The starting design was an 87-residue helical minibinder against a phosphoribosylformylglycinamidine (FGAM) synthase-like amidotransferase family enzyme from Actinomycetes. All structures and binding outcomes described here were computed, not measured.

Target sequence: MLCESHLLPGALLPNAGLHFVCRDQRLRVENAETAWTSEYNEGQELVIPVKNRDGRYTADRETLIELADSGRIVARYLDLNPNGSLDDIAGICNEAGNVVGLMPHPEHAVESLTGPSTDGLGFFTSIVKRLVNA

Starting binder sequence: SSSESLEDFFSENKRIMVGILMAILKLKEEGDKEEARKALEKLKSNMEKNAGDDDSEPVVELLKAFSKAFGSDPDALREALRRFAAQ

The predicted pose of the binder on its target:
């Protein structure tokens, strides 16, 4: 889920279809150098659940340009944009890369018997290794 | 700073804690037992620093149980995490 609004720019609006979205969604990792993504490779494709009613990311044009230019787009939706998020944005980070806001739920994709995949586990192994090295 | 924000996030979301503990278990299963123990101790320390949460949280109880059982069979630990996640 996205972090507090004062830590990350933009807003979440009602999904473009004005309905609850619940699906196993394909994503592409756009930045594998954040605290939460260092165990992935750039361009890696994941399947992670999306479950929300207000998941449409939006921000003003200046903010979108800054996010793209500074490498702060962490993940984008692949194949299908489930909610109308601008630029297919599924997740962003702060300038330091230690705070990540993600619309998909990696915590529901950490064990194969309880989720659609284990593709979300890398978010947590990334953080665990950061904890050890801190 | 950023570590304090991370600790607040962990204490408020049980599925996030399960994800972290699954990652620690993965380290143990891959033969990195000492790294897994170190990660677990740092997680416990960070949770202690975030002691302002008066509600006895199920995630705090999970962390205590996981720590106590850390030397146990990995299958037993995984099953305990599955049960917690399903609640």
């Amino acid at each position: 889920m996205l972090c507090e609004s004062h830590l990350l720019p933009g807003a979440l609006l009602p999904n473009a279809g004005l309905h609850f979205v619940c699906r196993d969604q394909r994503l592409r990792v756009e930045n594998a150098e954040t605290a939460w993504t260092s165990e992935y490779n750039e361009g890696q494709e994941l399947v992670i659940p999306v479950k929300n009613r207000d998941g449409r990311y939006t921000a003003d044009r200046e903010t979108l340009i800054e996010l793209a230019d500074s490498g702060r787009i962490v993940a984008r939706y692949l194949d299908l944009n489930p909610n109308g998020s601008l630029d297919d944005i599924a997740g962003i980070c702060n300038e330091a890369g230690n705070v990540v806001g993600l619309m998909p739920h990696p915590e529901h994709a950490v064990e194969s018997l309880t989720g659609p995949s284990t593709d979300g586990l890398g978010f947590f192994t990334s953080i665990v290794k950061r904890l050890v090295n801190a | 700073s950023s570590s304090e924000s991370l600790e607040d996030f962990f204490s408020e979301n049980k599925r996030i804690m399960v994800g972290i503990l699954m990652a620690i278990l993965k380290l143990k299963e891959e033969g990195d037992k000492e790294e897994a123990r170190k990660a677990l101790e740092k997680l416990k320390s960070n949770m202690e620093k975030n002691a302002g949460d008066d509600d006895s949280e199920p995630v705090v109880e999970l962390l205590k149980a996981f720590s106590k059982a850390f030397g146990s069979d990995p299958d037993a630990l995984r099953e305990a995490l599955r049960r917690f996640a399903a609640q």

Binder helix 1 lay across a largely hydrophobic helical surface, with I16, I20, A23, I24 and K26 against target L121, F124, T125 and V128. On the same binder helix, R15 met target E107 and H108, and M22 met target E111. From helix 2, E35, K38 and K42 reached the target's C-terminal end around L131 and V132. From helix 4, R78 and R82 faced the target loop bearing E111, L113 and T114.

## Design 1: S2L

Binder S2, in the N-terminal loop, had no lasting contact with the target. The predicted affinity of the S2L variant was about the same as that of the starting design, which remained the running best. The leucine rested against target R130, but a contact made from a presumably mobile chain end may have been worth little.

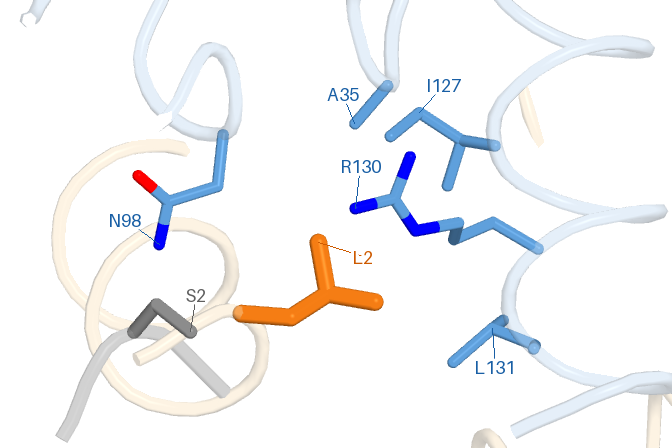
S2L, with the old side chain in gray, the new one in orange and target residues, including I127, R130 and L131, in blue. In every panel, a dashed line is a polar contact in that particular model; the description keeps to bonds found in a majority of the models.

## Design 2: I24Y

Binder I24, on helix 1, lay against target V128. With I24Y, the binder was predicted to hold the target less firmly, and the change was dropped. The tyrosine still met V128, and binder L27 and A39 gained contacts nearby, but binder K42 lost its hydrogen bond to the backbone of target V132. The bulky ring may have disturbed how the neighboring helices sat on the target.

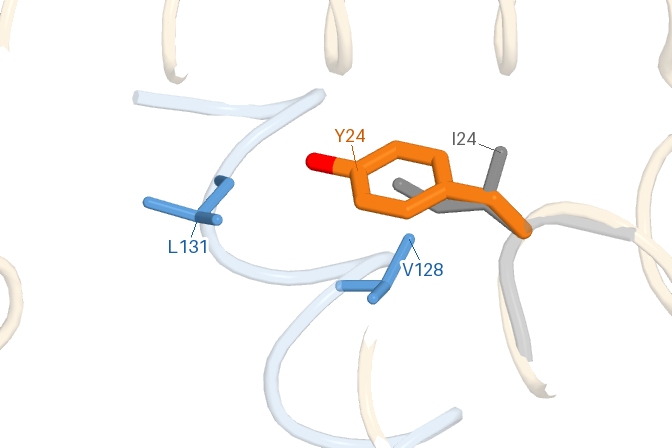
I24Y beside target V128 and L131.

## Design 3: A80M

Binder A80, on helix 4, did not engage the target. The model indicated that A80M strengthened the interface, and this design became the running best. The methionine made no persistent target contact either, so the contacts did not explain the gain.

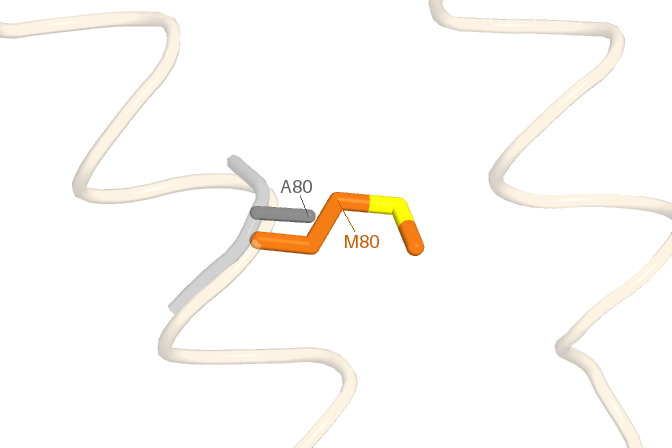
A80M, with no target residue near enough to be drawn.

## Design 4: R78K

Binder R78, on helix 4, leaned on target E111. Under R78K, the interface was expected to become neither stronger nor weaker, and the arginine was retained. The lysine kept the positive charge but no longer touched the target consistently, suggesting that this particular contact contributed little.

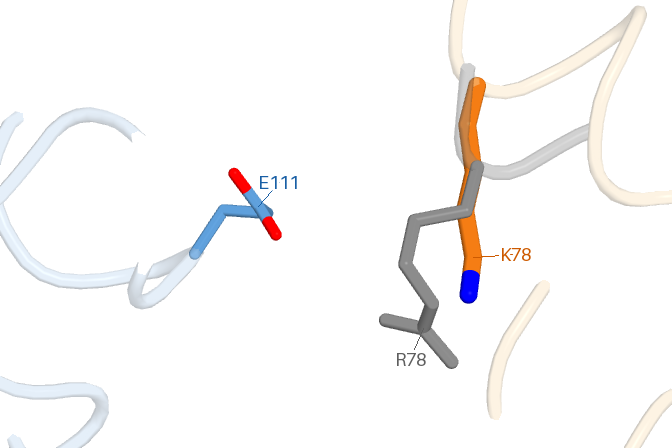
R78K near target E111.

## Design 5: G19I

Binder G19, on helix 1, only grazed target V110, L121 and F124. The prediction for G19I was much worse binding, and the glycine stayed. The isoleucine pressed on target E107, V110 and F124, and the binder shifted. Its K26 and L27 gained contacts, while its R15, A23 and E35 came away from target E107, V128 and V132, respectively. The helix probably passed too close to the target here to accommodate a large, branched side chain.

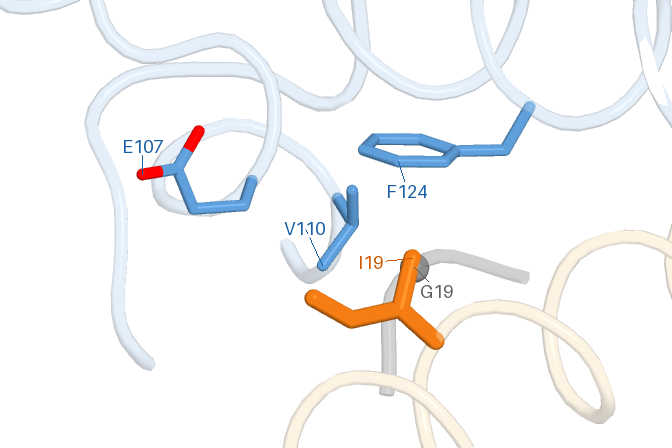
G19I among target E107, V110 and F124.

## Design 6: K38M

Binder K38, on helix 2, touched target V132. Here K38M kept predicted binding steady and was not carried forward. Methionine met the same valine, consistent with a contact that used the aliphatic part of the lysine and did not need its charge.

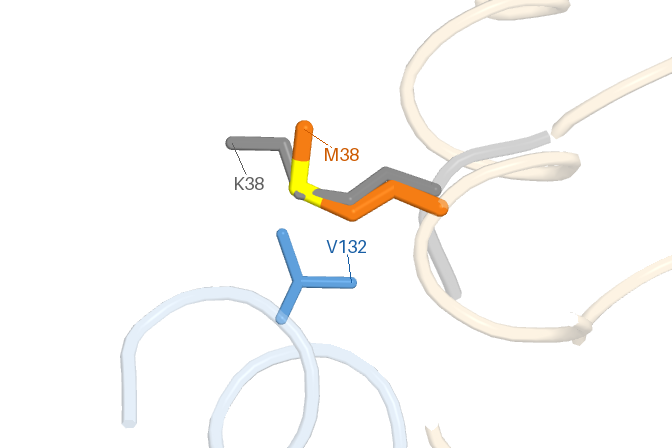
K38M next to target V132.

## Design 7: E35Q

Binder E35, also on helix 2, sat against target V132. The computed affinity of the E35Q variant roughly matched that of the running best, which was kept. Glutamine, similar in shape but neutral, preserved the contact, so the negative charge appeared dispensable.

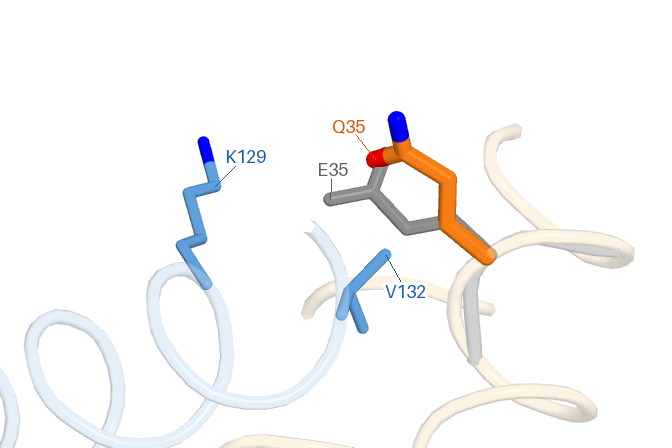
E35Q with target K129 and V132.

## Design 8: I16R

In the running best, binder I16 on helix 1 contacted target E107. With I16R, the modelled binder held the target about as firmly, and the change was not adopted. The binder moved, and the arginine only brushed target M1 and F124. It formed no salt bridge with E107, which may be why a positive charge near that acid brought no benefit.

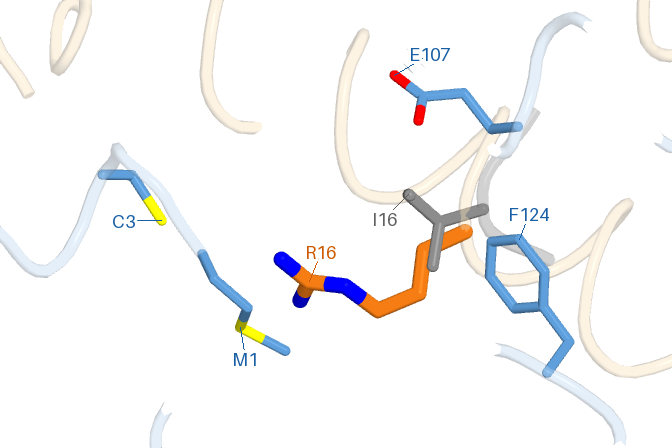
I16R with target M1, C3, E107 and F124.

## Design 9: R82I

Binder R82, on helix 4, formed a salt bridge with target E111 and lay along L113 and T114. According to the model, R82I left the strength of the interface intact, and the running best stood. Isoleucine touched only E111 and could not pair with its charge. The salt bridge may have offered little net benefit, as is common when charged groups must shed water to meet.

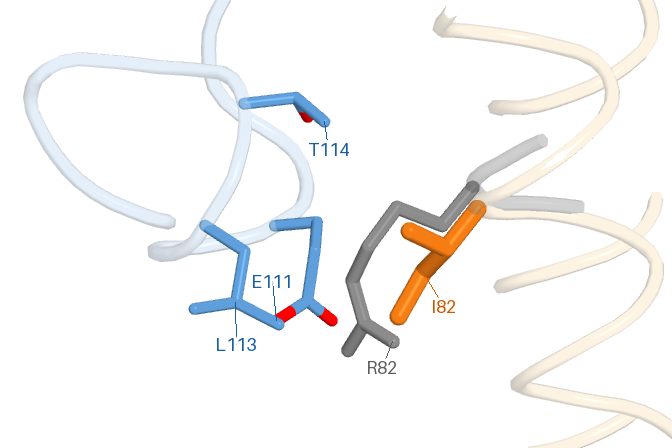
R82I facing target E111, L113 and T114.

## Design 10: S3T/F10I

Neither binder S3, in the N-terminal loop, nor F10, on helix 1, was in regular contact with the target. Under S3T/F10I, the computed interface was about as strong as before, and neither change was kept. Both new residues likewise stayed off the target, which probably accounted for the lack of effect.

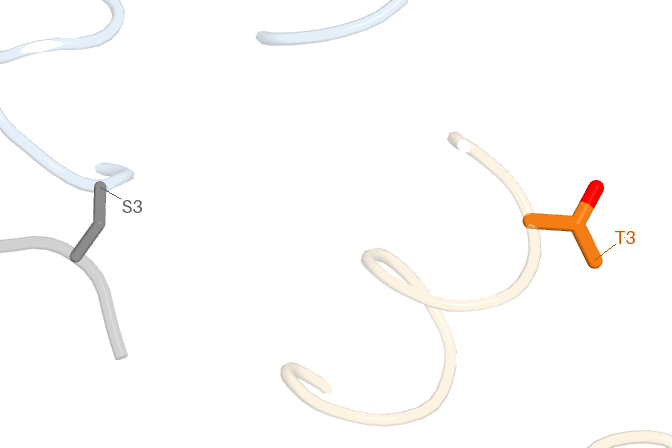
S3T, with the old binder superposed on the new pose and no target residue close enough to be drawn.

## Design 11: A23L/L43F

Binder A23, on helix 1, nestled against target F124, T125 and V128, whereas L43, on helix 2, had no stable target contact. For A23L/L43F, the forecast was far worse binding, and the pair was discarded. The binder could not be placed reliably, so no new contacts could be assigned. Leucine may have crowded the target helix, or phenylalanine may have disrupted the binder's own packing; the two effects were not separated.

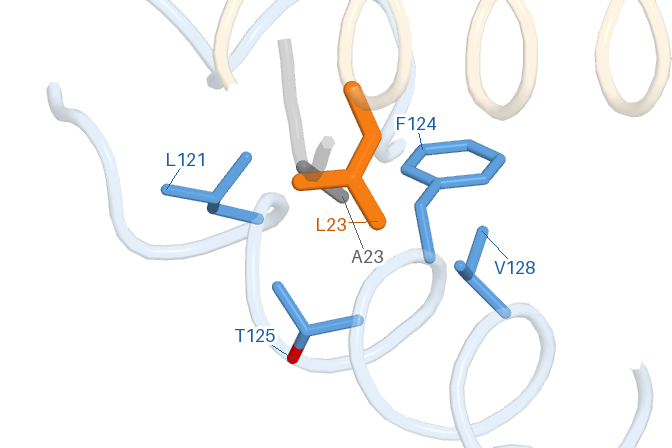
A23L with target L121, F124, T125 and V128.

## Design 12: A39L

Binder A39, on helix 2, lay just within reach of target V128, L131 and V132. Here A39L lowered predicted binding, and the alanine was retained. Leucine made fuller contact with V132, so the contacts alone did not explain the loss. One possibility was that the site left too little room for it to fit without strain.

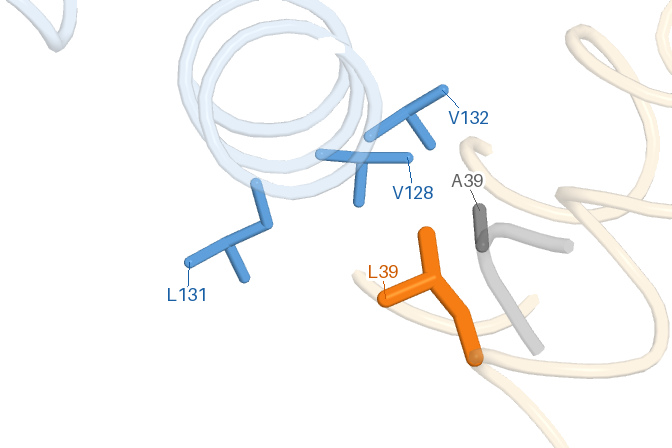
A39L beside target V128, L131 and V132.

## Design 13: L6I/K38T/A39S

Binder L6, on helix 1, made no sustained target contact; on helix 2, K38 met target V132 and A39 skimmed V128, L131 and V132. The predicted affinity of L6I/K38T/A39S was lower than that of the running best, and all three changes were dropped.

I6 stayed off the target, T38 lost the V132 contact, and S39 lightly touched V128 and V132. Binder E35 and R78 gained salt bridges to target K129 and E111, while binder A23 and R82 parted from target V128 and L113, respectively. Small polar side chains may have suited the hydrophobic patch poorly, although no single change could be blamed.

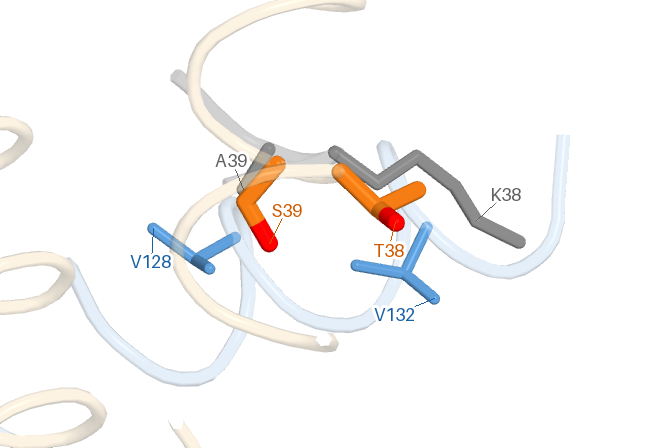
A39S and K38T near target V128 and V132.

## Design 14: I20F

In the running best, binder I20 on helix 1 made only glancing contact with target F124 and V128. With I20F, the binder was predicted to hold the target more firmly, and the change joined A80M in the running best. The phenylalanine settled against target W36, F124 and I127. Its ring probably filled an aromatic, hydrophobic recess that the shorter isoleucine had left largely open.

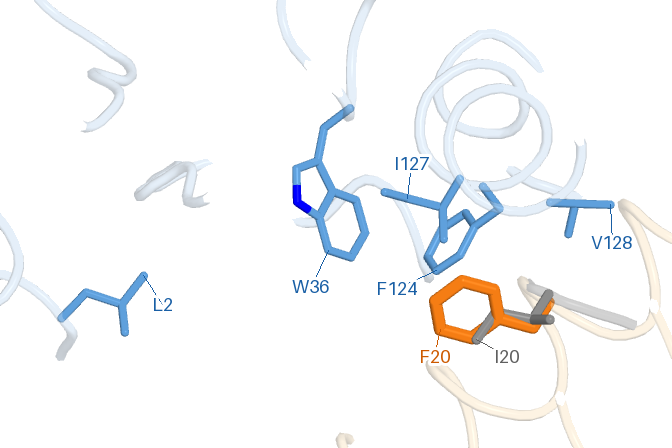
I20F among target L2, W36, F124, I127 and V128.

## Design 15: G19A/A23G/I24V

On binder helix 1, G19 grazed target V110, L121 and F124, A23 met F124, T125 and V128, and I24 met V128. Modelling indicated that G19A/A23G/I24V left the interface about as strong, and the set was not taken up. A19 gained closer contact with target E107, V110 and F124, G23 only skirted L121, T125 and V128, and V24 still reached V128. Gains and losses may have cancelled, or each small change may have been tolerated.

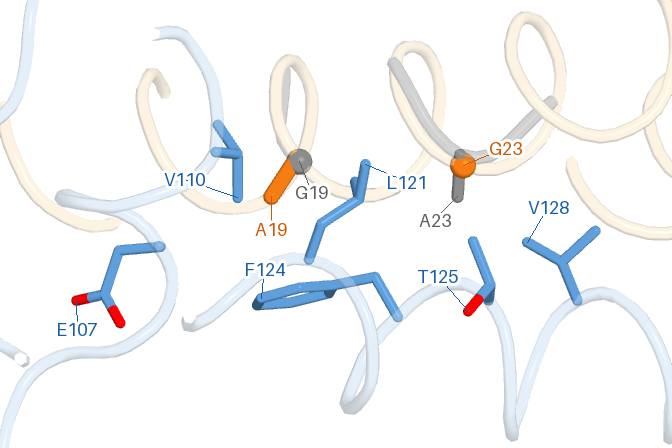
G19A and A23G with target E107, V110, L121, F124, T125 and V128.

## Design 16: F9Q/E35D/K38I

Binder E35, on helix 2, touched target V132, while neither F9 on helix 1 nor, in this running best, K38 on helix 2 held a consistent target contact. Under F9Q/E35D/K38I, the interface was expected to become stronger, and all three changes entered the running best. Q9 remained off the target, D35 kept the V132 contact, and I38 just reached that valine. Isoleucine may have suited this hydrophobic edge, but the contacts changed too little to explain the gain, and none of these changes was tested alone.

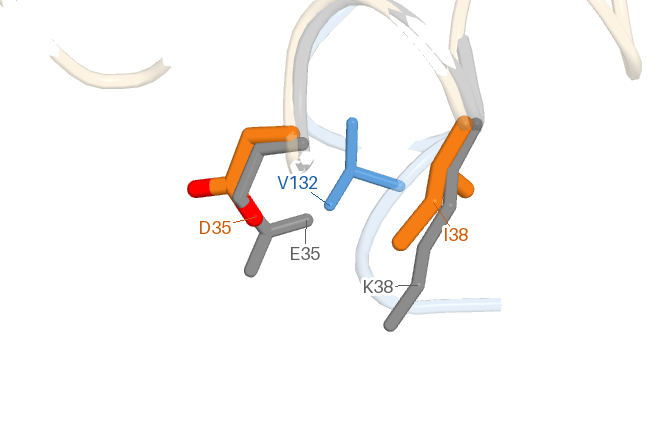
E35D and K38I beside target V132.

## Design 17: R15L/L62A

Binder R15, on helix 1, lay across target E107 and H108 and hydrogen-bonded to the histidine; L62, on helix 3, did not engage the target. The prediction for R15L/L62A was better binding, and this design became the running best. L15 covered the same target residues, binder E12 now hydrogen-bonded to H108, and binder R78 gained a salt bridge to target E111. Leucine may have supplied the packing with less flexibility while E12 took over the polar role, although a contribution from L62A could not be excluded.

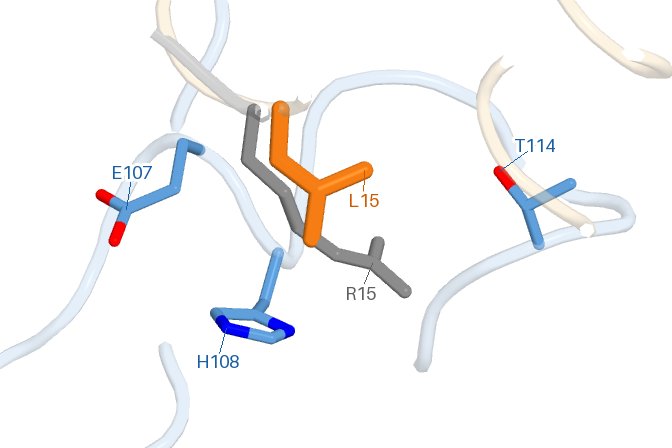
R15L with target E107, H108 and T114.

## Design 18: S3T/G19A

Binder S3, in the N-terminal loop, now brushed target R53, and G19 on helix 1 still grazed V110, L121 and F124. Here S3T/G19A kept computed binding steady, and the running best was unchanged. T3 lightly touched target D54, and A19 again met E107, V110 and F124. Position 19 thus appeared to accept a methyl group without evident benefit, whereas isoleucine had probably been too large.

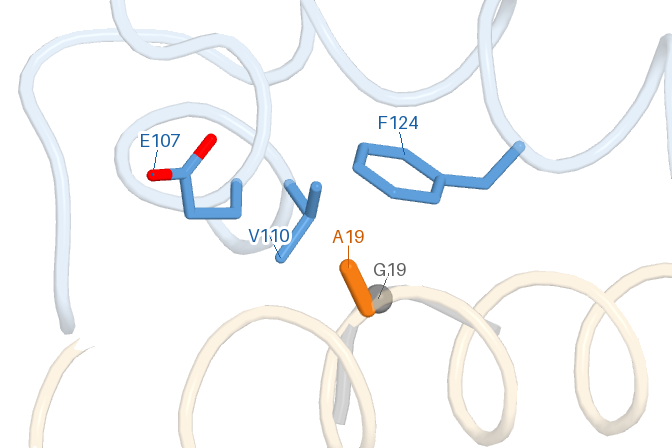
G19A next to target E107, V110 and F124.

## The final design and what the predictions favored

The overall best was design 17, which carried F9Q/R15L/I20F/E35D/K38I/L62A/A80M. It was predicted to bind far better than the starting design, and its interface was modelled with confidence.

Final binder sequence: SSSESLEDQFSENKLIMVGFLMAILKLKEEGDKEDARIALEKLKSNMEKNAGDDDSEPVVEALKAFSKAFGSDPDALREMLRRFAAQ

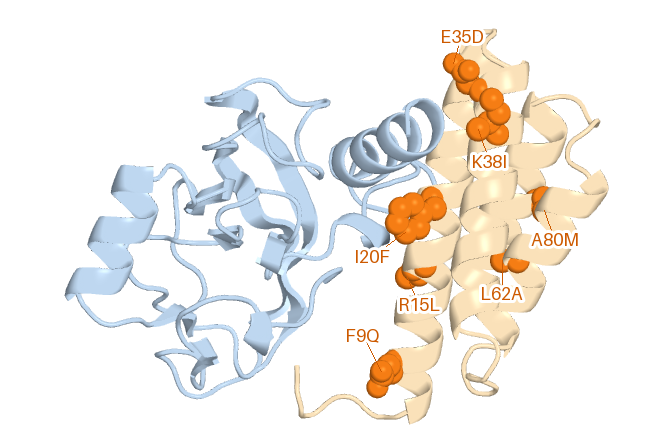
The final complex, with the target in pale blue, the binder in pale orange and side chains that differ from the start as orange spheres.

The predictions favored a mostly hydrophobic face on binder helix 1, fitted closely to the target helix bearing F124 and V128. The clearest preference was for phenylalanine at binder position 20, reaching target W36, F124 and I127. Around it, the favored arrangement had small residues at positions 19 and 23, aliphatic residues at 24 and 27 against target V128, and M22 against target V110 and E111. Binder L15 lay over target E107 and H108, with binder E12 hydrogen-bonding to H108 despite the like charge of E107 nearby.

On helix 2, the best design kept A39, placed D35 and I38 by target V132, and used K42 to hydrogen-bond to the backbone of target L131 and A134. Support for binder L15, D35 and I38 came only from combined changes. On helix 4, R78 and R82 paired with target E111, although each had been replaceable singly in an earlier background.

Above all, the predictions disfavored bulk where the binder already lay close to the target: isoleucine at position 19, tyrosine at 24, leucine at 39 and possibly leucine at 23. With less certainty, they also disfavored small polar residues at binder positions 38 and 39, facing the target's hydrophobic C-terminal end.